A surface that mixes charged and nonpolar groups poses an awkward chemical problem: a binder must cover the greasy parts without stranding the charges beside them. The site considered here, on protein DPCD from Saimiri boliviensis boliviensis, was of this kind. Its strands presented leucine, valine and alanine among glutamates and basic residues, and its loops added methionine, tryptophan and exposed backbone. All structures and outcomes described here were computed, and none was measured.

The target sequence was: MAVTGWLESLRTAEKTALLQDGRRKVHYLFPDGKEMAEEYDEKTSELLVRKWRVKSALGAMGQWQLEVGEPASLGPGNLGPELIKESNANPIFMRKDTKMSFQWRIRNLPYPKDVYSVCVDQKERCIIVRTSNKKYYKKFSIPDLDRHQLPLDDTSLSFAHANCTLIISYQKPKEVVVAESELQKELKKVKTAHGNDGDCKTQ

The starting design, a helical minibinder of 75 residues, was: QRRYRYTEQEIESELTALRYLVYEEAEEADLERRFRRLYQMIRVFAEQDPQAAAALMKDFEAILELYRRRRAARQ

Predicted structure:
Amino acid sequence: MAVTGWLESLRTAEKTALLQDGRRKVHYLFPDGKEMAEEYDEKTSELLVRKWRVKSALGAMGQWQLEVGEPASLGPGNLGPELIKESNANPIFMRKDTKMSFQWRIRNLPYPKDVYSVCVDQKERCIIVRTSNKKYYKKFSIPDLDRHQLPLDDTSLSFAHANCTLIISYQKPKEVVVAESELQKELKKVKTAHGNDGDCKTQ
Amino acid sequence: QRRYRYTEQEIESELTALRYLVYEEAEEADLERRFRRLYQMIRVFAEQDPQAAAALMKDFEAILELYRRRRAARQ
């Protein structure tokens, strides 16, 4: 019966919305107590942040887990301690979508363009990044495909390397693009606070 | 002298923003300062519209209860 189960879950969640600093910030409380927080650029509707929080086994809320956005805002958890003696910086993995593509960036990858391999692993439903010099390996999934119950399609995957940055793109299925557009229409109808645009910034 | 008059919409916006900040687990000292300020805003507004102020105070109390429950769960 449900055509878009994930979109219906988003519609059903209790939402608290705030326009602040040029962003639409939305907090979702799901019936099972799971929480999601998103930030969209107010003008372009571009997704800038998506993070998740679940209750621990003891019932307290855990730490925010970043799915989309800049990791530096959450502290050192994404950087890890690094003592790579041949490198000045550890690679930094982040997700930043465009309207039509899921996209990930791995910064501080200095190797020549021809050593990078980016492929789909259908058995584990993930994307694998590795280098032929064996100095880098990363495995990650596309949670949106799982949430929409969509197949992982290797023909949608592409990558490029420039300026020590590997950019990995995966074309969004039409179902995802449509669902995101519908969600934006719904979010504009949500009762939305206006933040402290007129207040003096103190911190 | 004429004092600043908050509208119902301004107070509702502050309530929604406060709820967002409670969910974000903003610093407790900042949240409590905001609760105190918002309480006073509703009290002043009650001089203008007591019935609307009562509804706003009910929303305020719900957010305060949310804050207290989440604070207790972290202990």

Each step made one or two replacements in the incumbent, the best design up to that point, and was judged against it.

The first step was A73M, in the binder's third helix, where the alanine only grazed target A60. The binder with A73M was predicted to match the incumbent. The methionine reached target M61 and packed against it, but this peripheral contact apparently added little, and the alanine stayed.

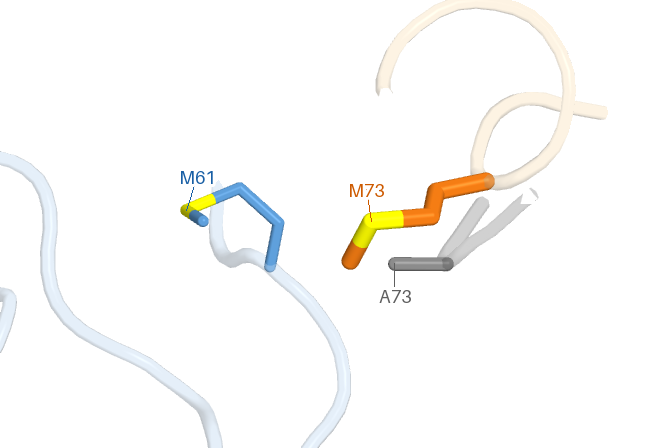
A73M beside target M61, with the old side chain in gray, the new one in orange and the target's residues in blue. Each close-up shows one of several predicted models, with close polar atoms joined by dashes; only those that persist from model to model count as bonds in the text.

Next came R19K, in the first helix, where the arginine rested against target T16. The prediction for R19K was a better binder. The lysine preserved that contact and added a salt bridge to target E14, although binder S13 lost its packing against target A193. Since both side chains are positive, the gain probably came from placement, the shorter lysine bringing its charge to the carboxylate more readily. R19K entered the incumbent.

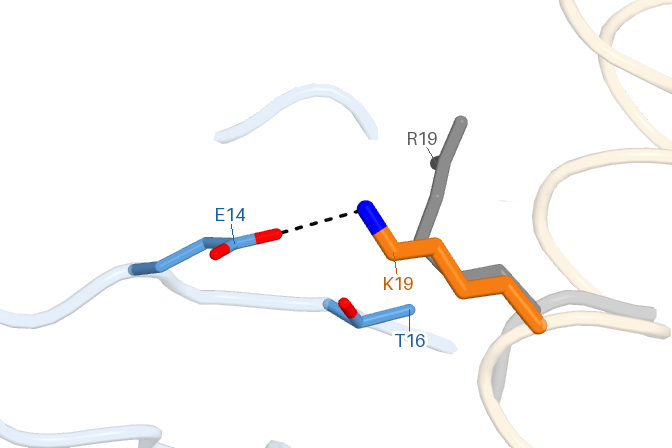
R19K with target E14 and T16.

The third step, A73L, replaced an alanine that now brushed target G59 and A60. With A73L, the binder was expected to grip the target about as well as before. Leucine made only the same glancing contacts. As with methionine, extra hydrocarbon here seemed to be tolerated without being useful, and the replacement was dropped.

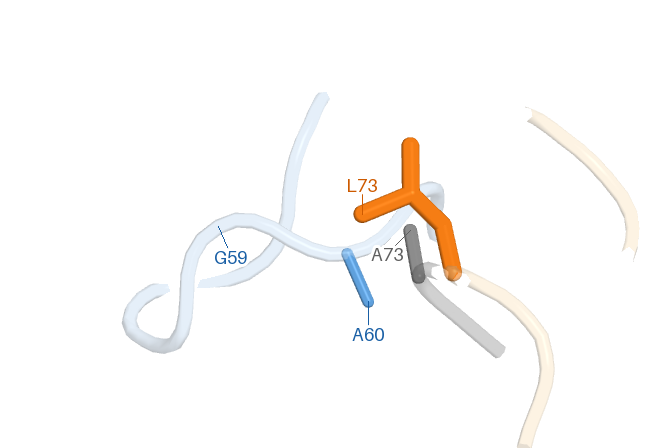
A73L with target G59 and A60.

The fourth step combined E12K and Y20E in the first helix. Binder E12 lay just within reach of target K191, while binder Y20 spread across the strands, packing against target T16, L18, K25, V26 and H27. For this pair, predicted binding became far worse. No reliable bound arrangement emerged, so new contacts could not be assigned. A lysine might have repelled K191, and a glutamate could hardly reproduce the ring's packing, but the two effects could not be separated. Neither replacement was kept.

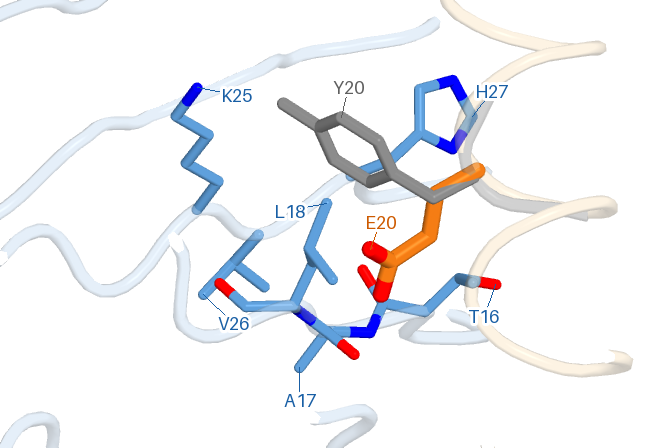
Y20E, laid onto the earlier design's pose, with target T16, A17, L18, K25, V26 and H27.

Y20K then changed that same strand-covering tyrosine alone. Versus the incumbent, Y20K was predicted to bind far worse and was discarded. Again the complex had no trustworthy geometry. Lysine has a sizeable hydrocarbon stem, but a flexible chain with a charged tip was probably a poor substitute for a flat ring, particularly near target K25.

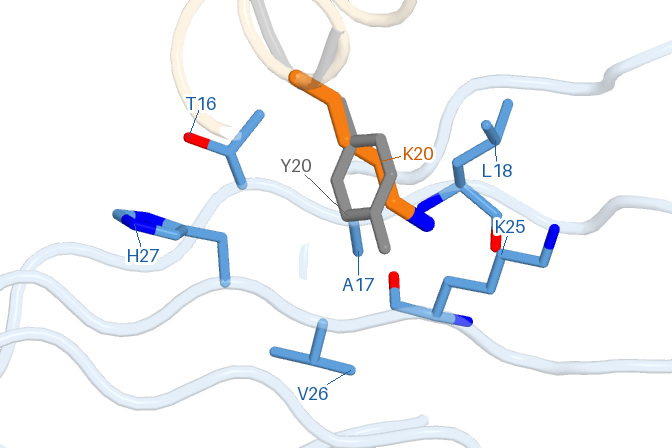
Y20K, laid onto the earlier design's pose, with target T16, A17, L18, K25, V26 and H27.

The sixth step paired A17F with Y20W. Binder A17, one helical turn from the tyrosine and its broad footprint, made only faint contact with target L18 and A193. The binder with both replacements was predicted to underperform the incumbent by a wide margin. The phenylalanine packed against target L18 and G195, while the tryptophan held target L18 and K25 but lost T16, V26 and H27. Two enlarged neighbors may have kept the helix from seating properly, though either could have been responsible. The incumbent stood.

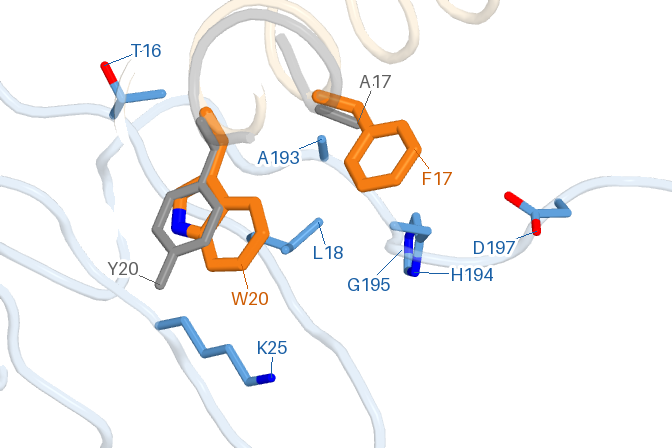
Y20W and A17F with target T16, L18, K25, A193, H194, G195 and D197.

T16F and A73Y were tried together next. The binder's T16, in the first helix, packed against target A193, and A73 still skimmed target G59 and A60. The computed result was a far worse binder, with no dependable placement on the target, and it was set aside. Position 73 had already accepted larger side chains, so suspicion fell on a rigid ring crowding the target loop at position 16, but the pairing left this unproven.

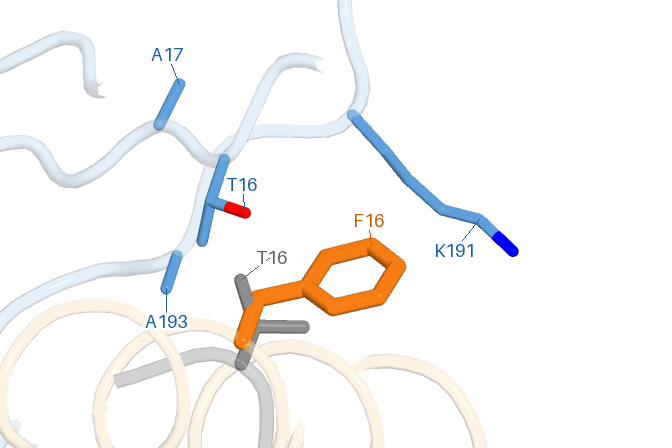
T16F with target T16, A17, K191 and A193.

The eighth step, Y20D, returned to the tyrosine lying between target L18 and H27. With Y20D, the modelled grip on the target was far weaker, and the tyrosine remained. No convincing complex was obtained. Aspartate is short and costly to strip of water, and it presumably could not cover the patch. With both signs of charge faring badly, loss of the ring's fit seemed a likelier explanation than any particular repulsion.

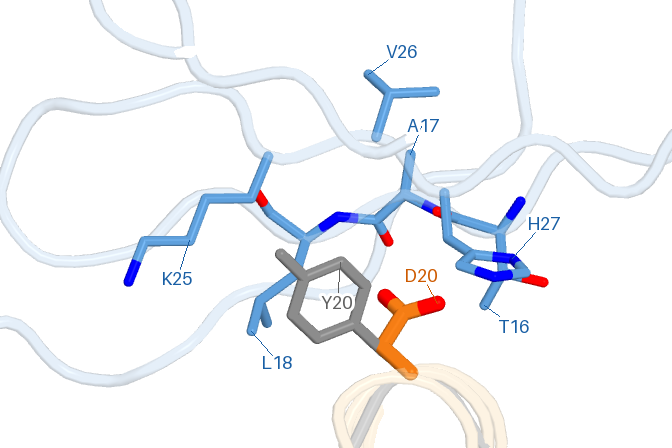
Y20D, laid onto the earlier design's pose, with target T16, A17, L18, K25, V26 and H27.

In the ninth step, S13N replaced a first-helix serine that hydrogen-bonded to the backbone of target H194. Here predicted binding improved. Asparagine kept the hydrogen bond and also packed against target A193, restoring the contact lost with R19K. A slightly longer polar side chain apparently could satisfy the loop's backbone and lean on its neighbor at once. S13N was carried forward.

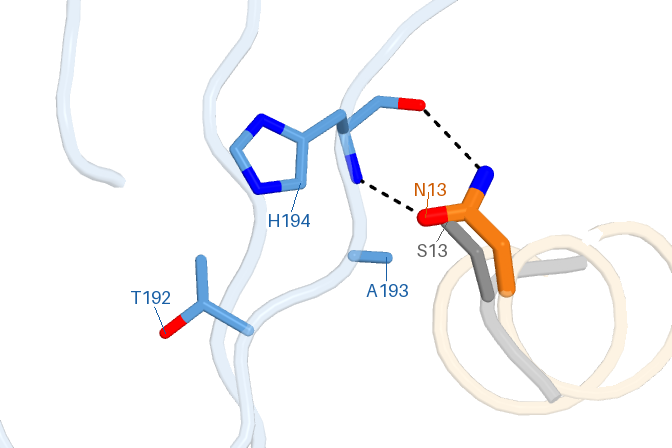
S13N with target T192, A193 and H194.

N13V followed, replacing the asparagine that touched target A193 and bonded to the H194 backbone. Versus the incumbent, N13V was expected to bind far worse. Valine packed against both target residues, but its side chain could form no hydrogen bond, and binder Y20 lost contact with target T16. The polar link shared by serine and asparagine thus seemed to matter more than packing, perhaps because it positioned the helix. Asparagine was retained.

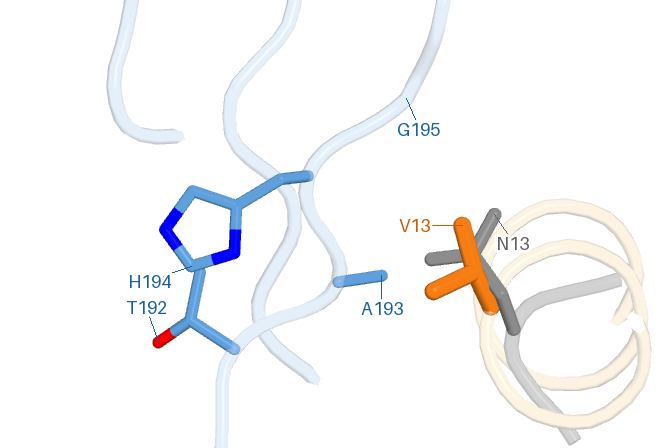
N13V with target T192, A193, H194 and G195.

The eleventh step joined E25I and R70Y. Binder E25, in the loop after the first helix, formed a salt bridge with target R53. Binder R70, in the third helix, formed one with target E35 but also lay near the like charge of R53. The binder with both replacements was predicted to equal the incumbent, which stayed in place. The isoleucine scarcely reached target R53 and M61, whereas the tyrosine hydrogen-bonded to target E35 and packed against it and M61. Binder Y23 also gained contact with target T16, and binder A73 with M61. The tie could have meant two neutral changes or two opposing ones.

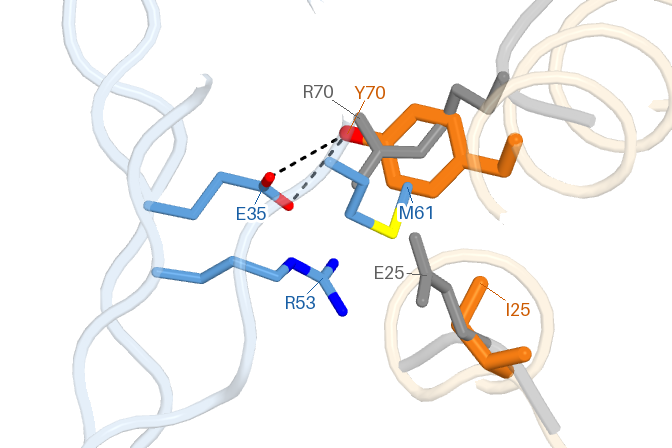
R70Y and E25I with target E35, R53 and M61.

Y20V next put a small, branched side chain in place of the tyrosine that spanned the target's strands. The calculation gave a far worse binder, and it was not kept. Valine packed against target T16, A17 and L18 but no longer reached K25, V26 or H27. Binder E12 gained a salt bridge to target K191, while binder E24 lost its bridge to target K51, suggesting that the helix had shifted. Nonpolar character was evidently insufficient: every replacement at position 20 was consistent with a need for tyrosine's particular reach and shape.

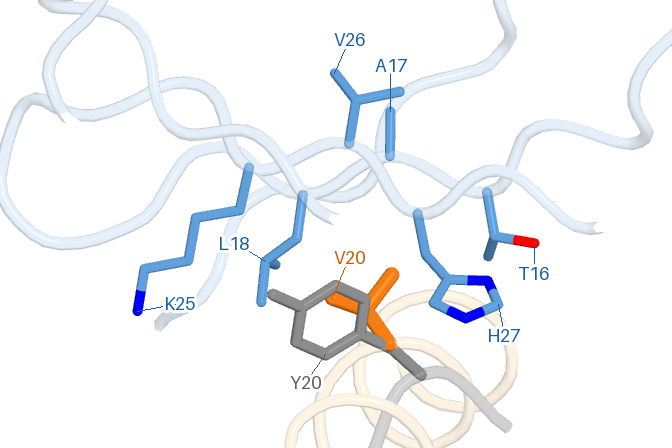
Y20V with target T16, A17, L18, K25, V26 and H27.

The thirteenth step made R70Y alone, replacing the arginine poised between target E35 and R53. With R70Y, the binder was predicted to grip the target better, and it became the incumbent. The tyrosine again hydrogen-bonded to E35 and packed against E35 and M61. Binder Y23 gained contact with target T16, and binder R74 bonded to the M61 backbone, though it also approached the positive R53. The ring probably helped by keeping a polar partner for E35 while covering nonpolar surface. By comparison, E25I appeared to have cancelled this benefit in the eleventh step, most likely by removing the salt bridge to R53.

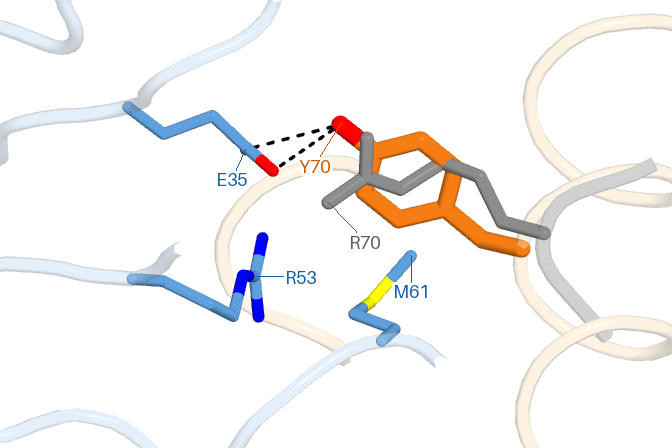
R70Y with target E35, R53 and M61.

R3N altered the loop at the binder's N-terminus, where the arginine had no lasting contact with the target. For R3N, computed binding stayed where it was. The asparagine found no steady partner either, so the position seemed to lie outside the working interface, and the replacement was not adopted.

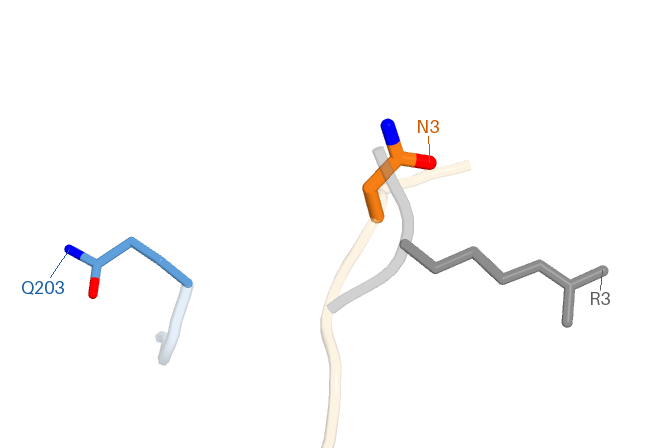
R3N with target Q203.

The fifteenth step combined T16I and E24M in the first helix. The threonine packed against target A193, and the glutamate formed a salt bridge with target K51. Versus the incumbent, this pair was predicted to bind better, and both replacements were kept. Isoleucine, branched like threonine but wholly nonpolar, packed against target K191 as well as A193, and may have fitted where phenylalanine was too bulky. Methionine gave up the salt bridge and settled against target A37 and W64. Added nonpolar contact was a plausible cause, but neither replacement could be credited individually.

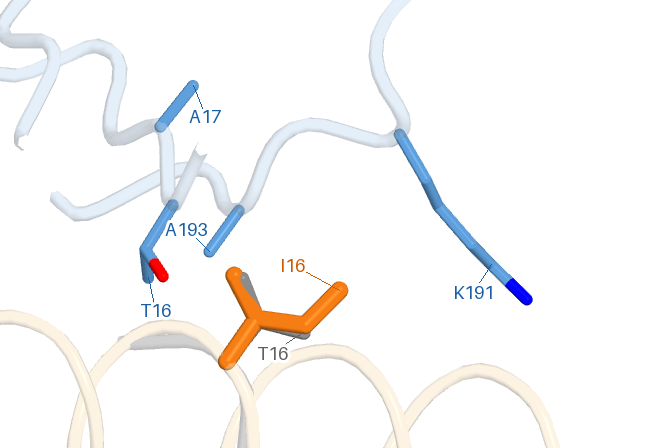
T16I with target T16, A17, K191 and A193.

E10A removed a first-helix glutamate that had no persistent partner on the target. The binder with E10A was predicted to perform on a par with the incumbent. The alanine just brushed target G198, and binder A73 gained a hydrogen bond between its backbone and that of target M61. These contacts brought no evident benefit, and the glutamate stayed.

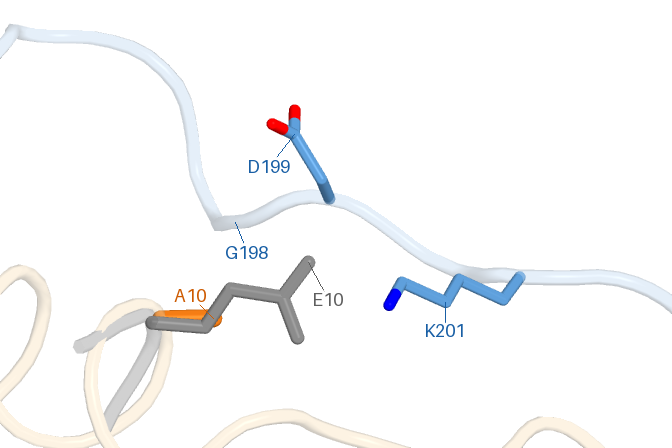
E10A with target G198, D199 and K201.

The best design therefore carried S13N, T16I, R19K, E24M and R70Y. It was predicted to bind far better than the starting design, through a confidently modelled interface.

Its sequence was: QRRYRYTEQEIENELIALKYLVYMEAEEADLERRFRRLYQMIRVFAEQDPQAAAALMKDFEAILELYRRYRAARQ

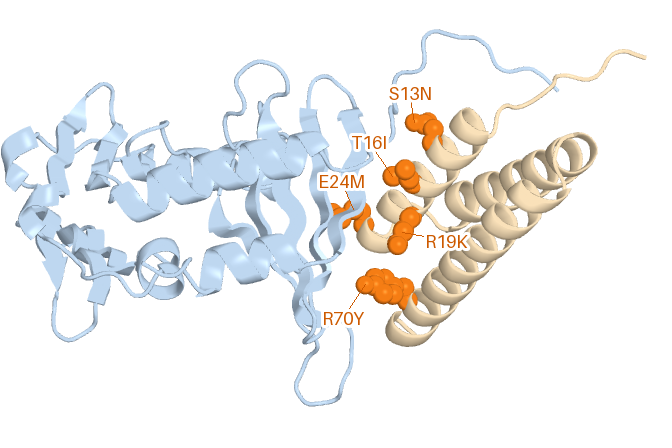
The final complex, with the target in pale blue, the binder in pale orange and the side chains that differ from the start as orange spheres.

Taken together, the predictions favored an interface anchored on the binder's first helix. Position 20 called for tyrosine across the target's L18 and H27 patch, with binder Y23 alongside, packing on H27 and bonding to target R53 through a backbone group. Position 13 called for a small polar side chain, preferably asparagine, to bond to the target's H194 backbone. Lysine was favored at 19, facing target E14, and glutamate at 25, facing target R53. Isoleucine at 16 and methionine at 24 were favored as a pair, covering nonpolar surface around target A193 and W64. In the third helix, tyrosine at 70 served both target E35 and M61.

The predictions argued against charged or small side chains at binder position 20, against valine in place of the hydrogen-bonding residue at 13, and against giving up the salt bridge at 25. Large aromatic replacements at 16, 17 and 20 warranted caution, although they were tried only in combination. Single replacements at 3, 10 and 73 made no appreciable difference to predicted binding.